How does a small helical protein grip a site that is both greasy and charged? Here, leucine, isoleucine and phenylalanine lie among lysine, arginine and glutamate, so a binder must cover hydrocarbon without stranding charges away from water. The target is ATP-binding cassette sub-family G member 4-like from Dinoponera quadriceps, possibly just one domain of it. All structures and binding outcomes here are computed, not measured.

Target: MSCYVMQENVVQPNLTVIEAMTFAADLKLGKRKSRFEKCVIIDEILNTLRLSASRNTTSEKLSGGEKKRLMIALELVNNPPIIFLDEPTR

Starting binder: SPEEEDIRILDYIADVYIYIRKKIAEGASIEELVRIYEKALKKLKKMPGDKRKFRIAKRVLKNALVKRAQ

The binder meets the target with its first and third helices. Each round makes replacements in the parent sequence, the best design up to that point.

## Round 1: Leu10

Which is predicted to bind more tightly, the L10G variant or the parent sequence? The parent. Its Leu10, in the first helix, rests against target Leu49 and Arg69, while the variant cannot be placed reliably. Glycine removes that side chain and loosens helices; either might matter in this setting.

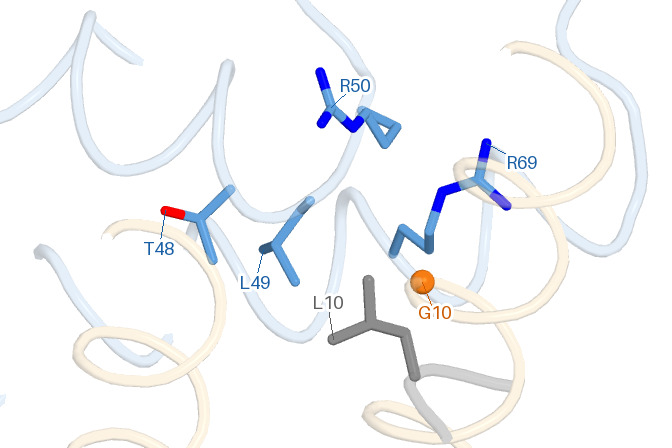
L10G near target Leu49 and Arg69, with the old side chain gray, the new orange and target residues blue. In every panel, a dashed line is a polar contact in that particular model; the text counts only contacts that most of the models share.

## Round 2: Asp11 and Ala14

What are D11E and A14P likely to do to binding? Likely diminish it. Binder Asp11 forms a salt bridge with target Arg69, and Ala14 nestles against target Lys68 and Ile72. The variant finds no dependable pose. Glutamate keeps the charge, so helix-breaking proline is the likelier culprit, though neither is tested alone.

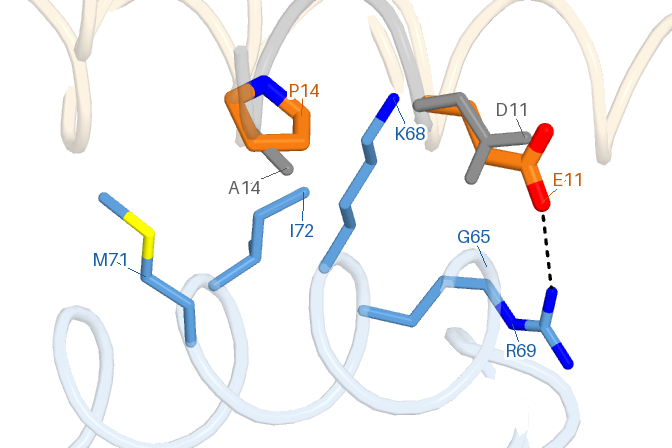
D11E and A14P beside target Lys68, Arg69 and Ile72.

## Round 3: Ile56 and Ala57

Is the I56E, A57I variant predicted to bind worse than its parent? No, far better. The pose shifts: third-helix position 56 leaves target Thr48 and Leu76 for Phe84, while position 57, previously without a steady partner, reaches target Thr48, Leu49 and Phe84. Moving the hydrophobic bulk along one position may suit this patch, but the credit is shared. Both replacements carry forward.

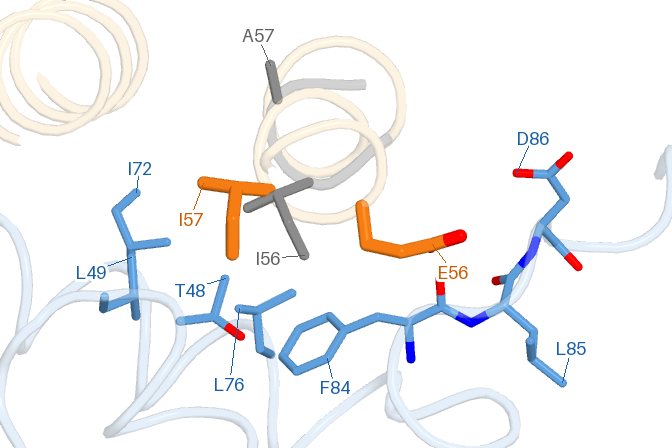
I56E and A57I with target Thr48, Leu49, Leu76 and Phe84.

## Round 4: Leu44 and Glu56

Set L44K with E56I against the new parent: which should bind more tightly? The parent, by a wide margin. Binder Glu56 lies against target Phe84, whereas the binder's second-helix Leu44 has no steady target contact. The variant's placement is uncertain. Restoring isoleucine may upset the shifted fit, or lysine may disturb the binder's fold.

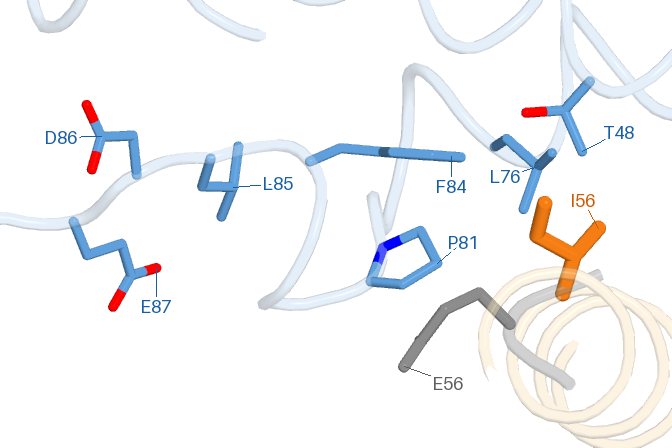
E56I near target Thr48, Leu76 and Phe84.

## Round 5: Ala14 and Asp15

How are A14M and D15W expected to affect binding? They should greatly diminish it. Binder Ala14 touches target Lys68, and Asp15 pairs with that lysine's charge. No reliable pose emerges once both are enlarged, perhaps through crowding, loss of the salt bridge, or both.

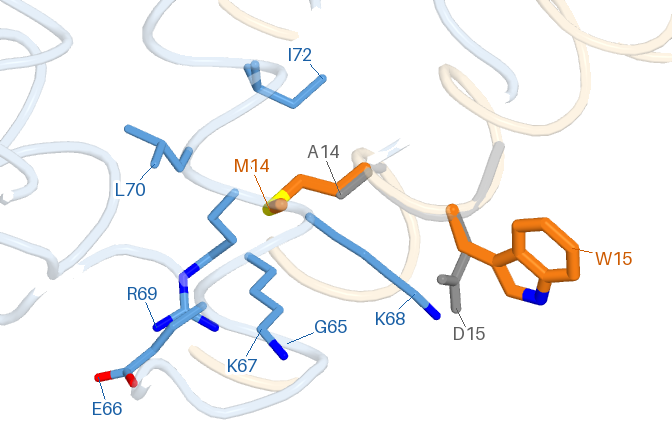
A14M and D15W laid onto the parent's pose, near target Lys68, Arg69 and Ile72.

## Round 6: Leu10 and Ile18

Is the L10A, I18N variant a worse binder in the model? Yes, much worse. Binder Leu10 covers target Leu49, Arg50 and Arg69, and Ile18 covers target Lys68 and Met71. The variant has no trustworthy pose. Lysine and arginine have hydrocarbon stems, and smaller or more polar partners plausibly cover them less well.

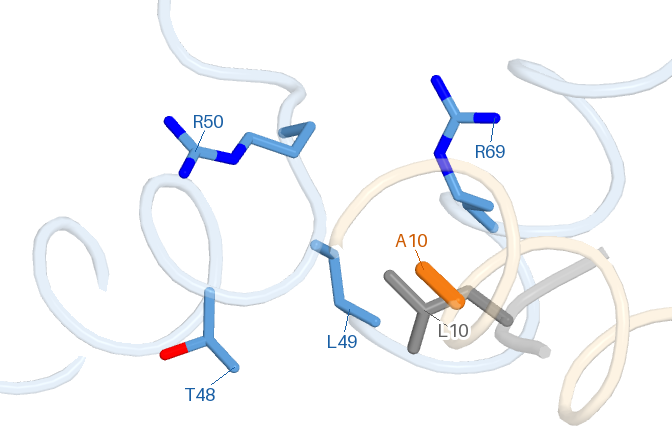
L10A beside target Leu49, Arg50 and Arg69.

## Round 7: Lys53 and Lys67

Between K53T with K67Q and the parent, which has the tighter predicted binding? The parent, by far. Binder Lys53 sits near the like charge of target Arg50, and Lys67 only grazes target Glu75. Removing them looks harmless, yet the model cannot settle on a pose. These contacts do not explain the loss.

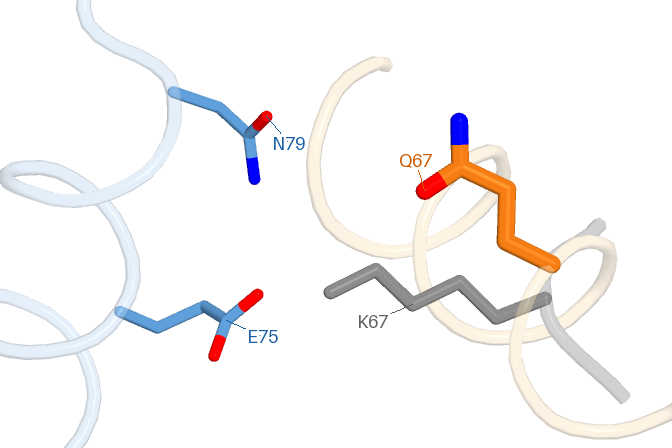
K67Q laid onto the parent's pose, near target Glu75 and Asn79.

## Round 8: Leu10

What is L10G likely to do in this parent? Weaken binding sharply. Binder Leu10 now touches target Arg50 as well as Leu49 and Arg69, and without it the placement is again unreliable. The shifted pose apparently does not compensate.

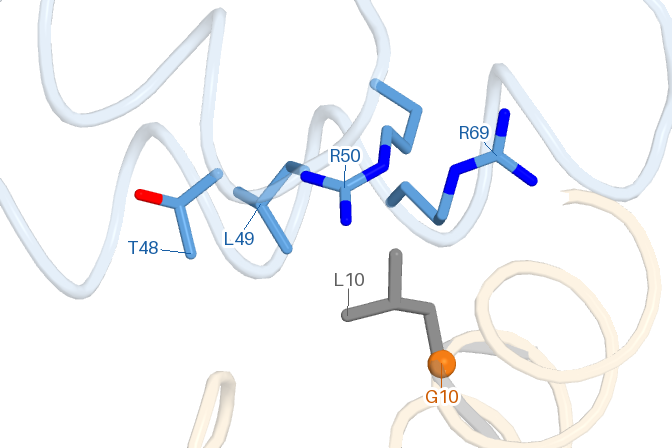
L10G laid onto the parent's pose, near target Leu49, Arg50 and Arg69.

## Round 9: Val60

Is V60T predicted to bind worse than the parent? No, far better. Binder Val60 contacts target Ile72, Glu75 and Leu76; threonine keeps Leu76 but turns to the loop residues Asn79 and Pro81. Binder Leu61 gains target Ile72, and Ile57 trades target Leu49 and Phe84 for Leu76. Threonine is valine's shape with a hydroxyl, which may suit this more polar edge, although no new hydrogen bond appears. V60T joins the parent sequence.

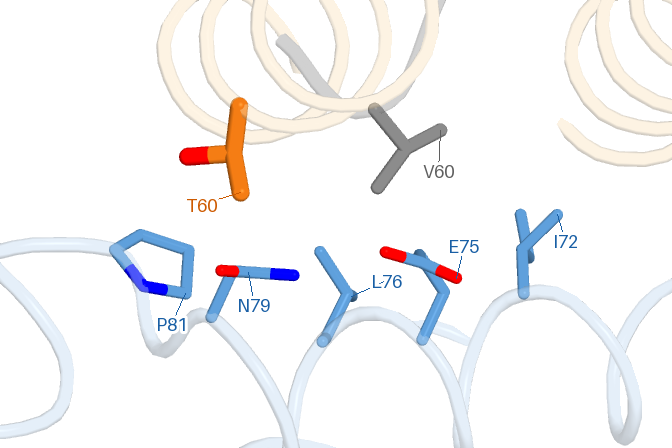
V60T among target Ile72, Glu75, Leu76, Asn79 and Pro81.

## Round 10: Ile57 and Leu61

Which should hold the target more tightly, I57V with L61I or the parent? The parent. Binder position 57 exchanges target Thr48 and Leu76 for Leu49, and position 61 loses its hold on target Ile72, Glu75 and Leu76. Both stay hydrophobic, which suggests that reach and branching matter too.

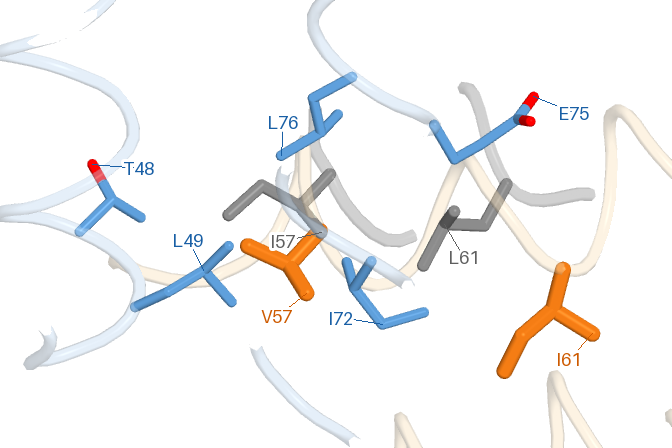
I57V and L61I with target Thr48, Leu49, Ile72, Glu75 and Leu76.

## Round 11: Leu10

With Thr60 in the binder, what is L10G likely to do to binding? Diminish it greatly. Binder Leu10 now leans only on target Leu49, yet the variant has no convincing pose. So modest a contact hardly accounts for this, and helix flexibility may contribute.

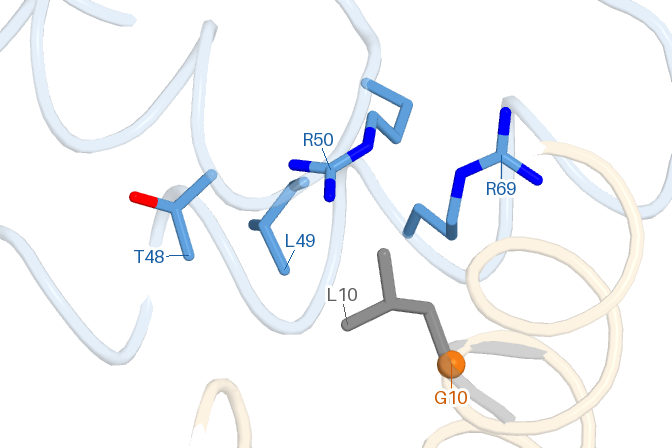
L10G laid onto the parent's pose, beside target Thr48, Leu49, Arg50 and Arg69.

## Round 12: Leu10

Is L10Y expected to bind worse than the parent? Yes, far worse. Exchanging the leucine that touches target Leu49 for tyrosine leaves the pose unresolved. The large, rigid ring may not fit.

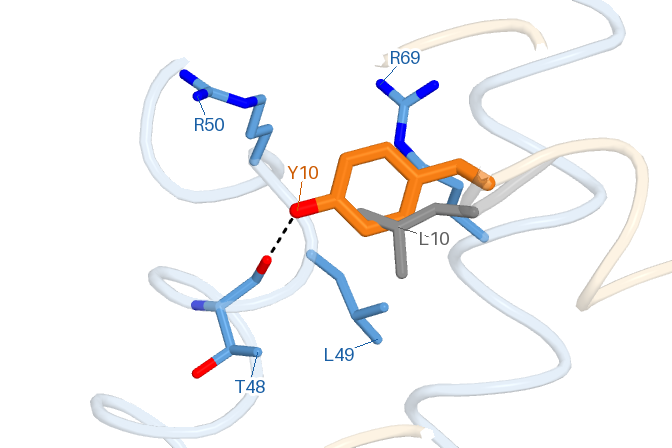
L10Y near target Leu49, Arg50 and Arg69.

## Round 13: Lys58

Compare K58L with the parent: which is modelled to bind more tightly? Neither; they look equivalent. Neither lysine nor leucine at this third-helix position keeps contact with the target, which fits the result. The parent stays.

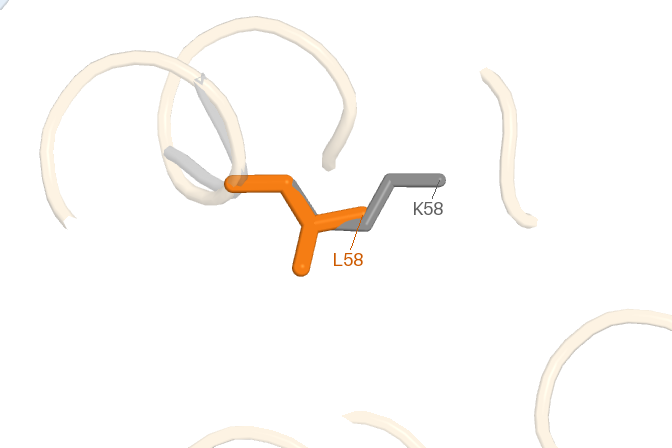
K58L, with no target residue close enough to draw.

## Round 14: Asp15 and Arg21

What should we expect from D15V with R21N? Much weaker predicted binding. Binder Asp15 lies along target Lys68 and forms a salt bridge with it, while Arg21 only brushes target Gln7. The variant cannot be positioned with confidence. As in round 5, the lost charge pair is a suspect, but it is not isolated.

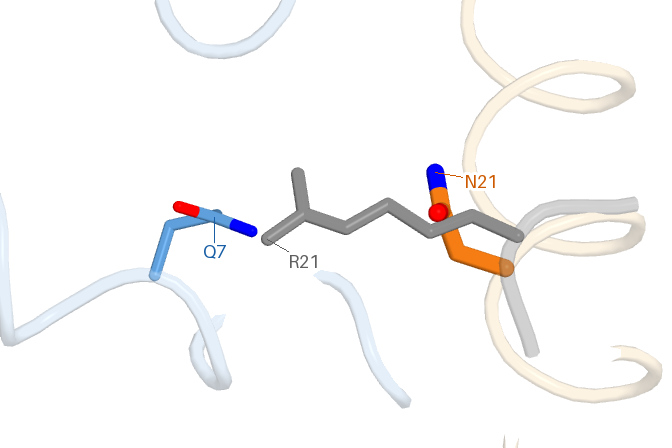
R21N laid onto the parent's pose, near target Gln7.

## Round 15: Glu56

Does E56L bind worse in the prediction? Yes, much worse. Binder Glu56 now rests on target Ile83, seemingly a natural partner for leucine, yet no firm pose results. This single replacement shows that glutamate is preferred here, though the contact does not reveal why.

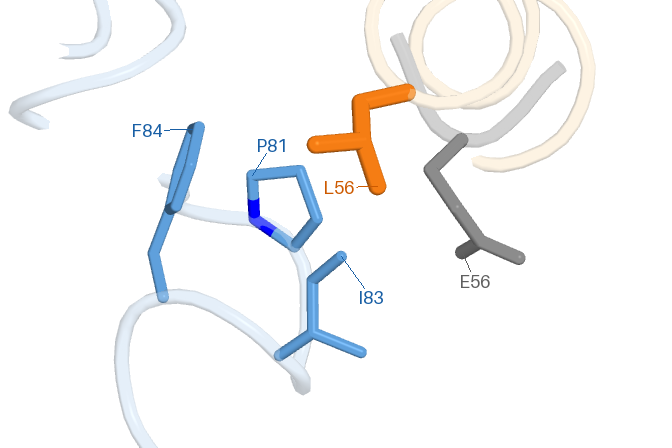
E56L beside target Pro81, Ile83 and Phe84.

## Round 16: Ile7 and Glu56

Which is computed to bind more tightly, I7L with E56Q or the parent? The parent, by a long way. Binder positions 7 and 56 still touch target Arg50 and Ile83, respectively. Elsewhere, binder Asp15, Thr60 and Leu61 lose packing against target Lys68, Asn79 and Leu76, in that order. Perhaps the charge at 56 helps set the pose, but I7L could also be responsible.

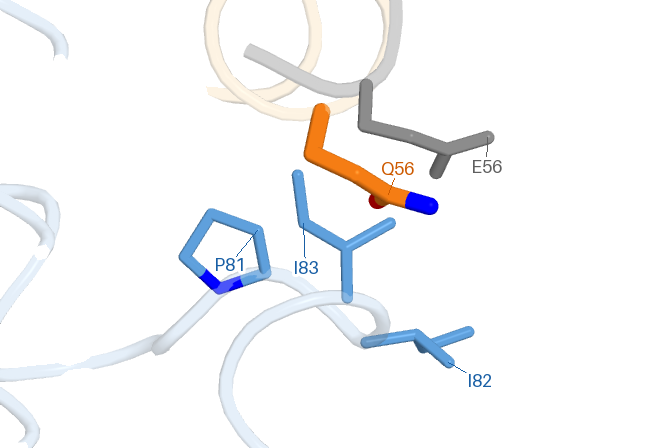
E56Q near target Pro81, Ile82 and Ile83.

## Round 17: Leu10 and Lys58

What are L10G and K58L together likely to do to binding? Likely enhance it. Where binder Leu10 packed against target Leu49, glycine just skims Leu49, Arg69 and Ile72; Leu58 has no steady target contact. Binder Glu3, Ile7 and Ile13 gain contacts with target Arg50, Arg69 and Ile72, respectively. Binder Lys53 escapes the like charge of target Arg50, though Asp15 and Ile57 lose some packing.

In this same parent, L10G alone is predicted to be far worse and K58L alone neutral, so the gain belongs to the pair. The helices may settle differently, but the contacts do not explain how the two cooperate. Both are kept.

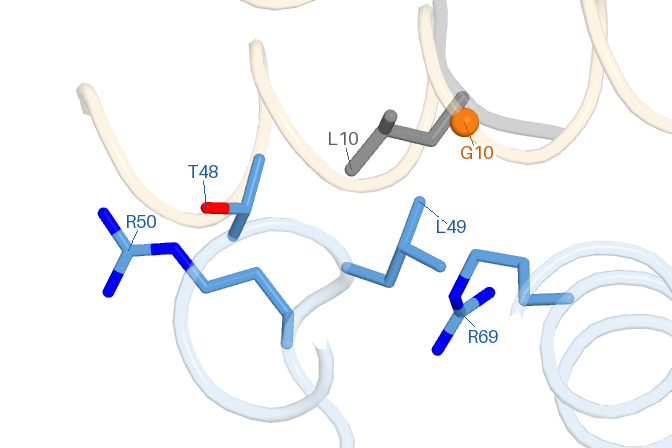
L10G with target Thr48, Leu49, Arg50 and Arg69.

## What the target asks for

The best design carries L10G, I56E, A57I, K58L and V60T. It has a confidently modelled interface and is predicted to bind far better than the start.

Final binder: SPEEEDIRIGDYIADVYIYIRKKIAEGASIEELVRIYEKALKKLKKMPGDKRKFREILRTLKNALVKRAQ

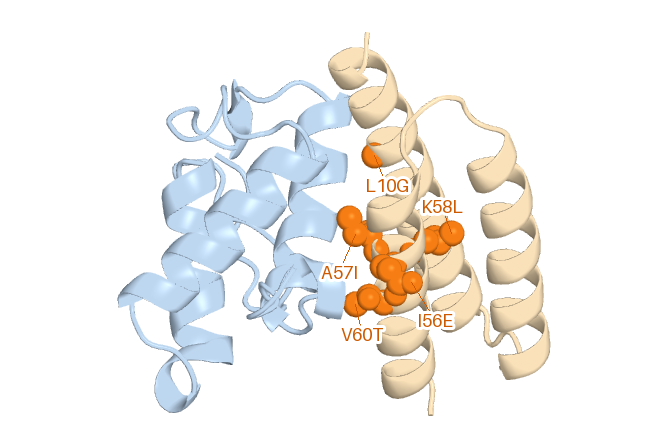
The final complex, target pale blue and binder pale orange, with side chains that differ from the start as orange spheres.

The predictions favor a hydrophobic center with matched charges around it. On the binder's first helix, Ile13, a small Ala14, Tyr17 and Ile18 cover target Lys68, Met71 and Ile72, with Tyr17 also hydrogen-bonding to target Asn9 and Glu75. Binder Asp6, Asp11 and Asp15 pair with target Arg50, Arg69 and Lys68, respectively.

On the third helix, they favor Ile57 and Leu61 around target Leu76, threonine at 60 toward target Asn79 and Pro81, and glutamate at 56 beside target Ile83. Binder Lys53 and Arg68 form salt bridges with target Glu44 and Glu75. Several of these positions are never varied alone, so their roles are inferred from the modelled contacts.

The predictions discourage leucine at binder position 56, tyrosine at 10 and, less certainly, proline or bulk at 14 and loss of the acid at 15. At position 10 they favor keeping leucine, unless glycine comes together with Leu58.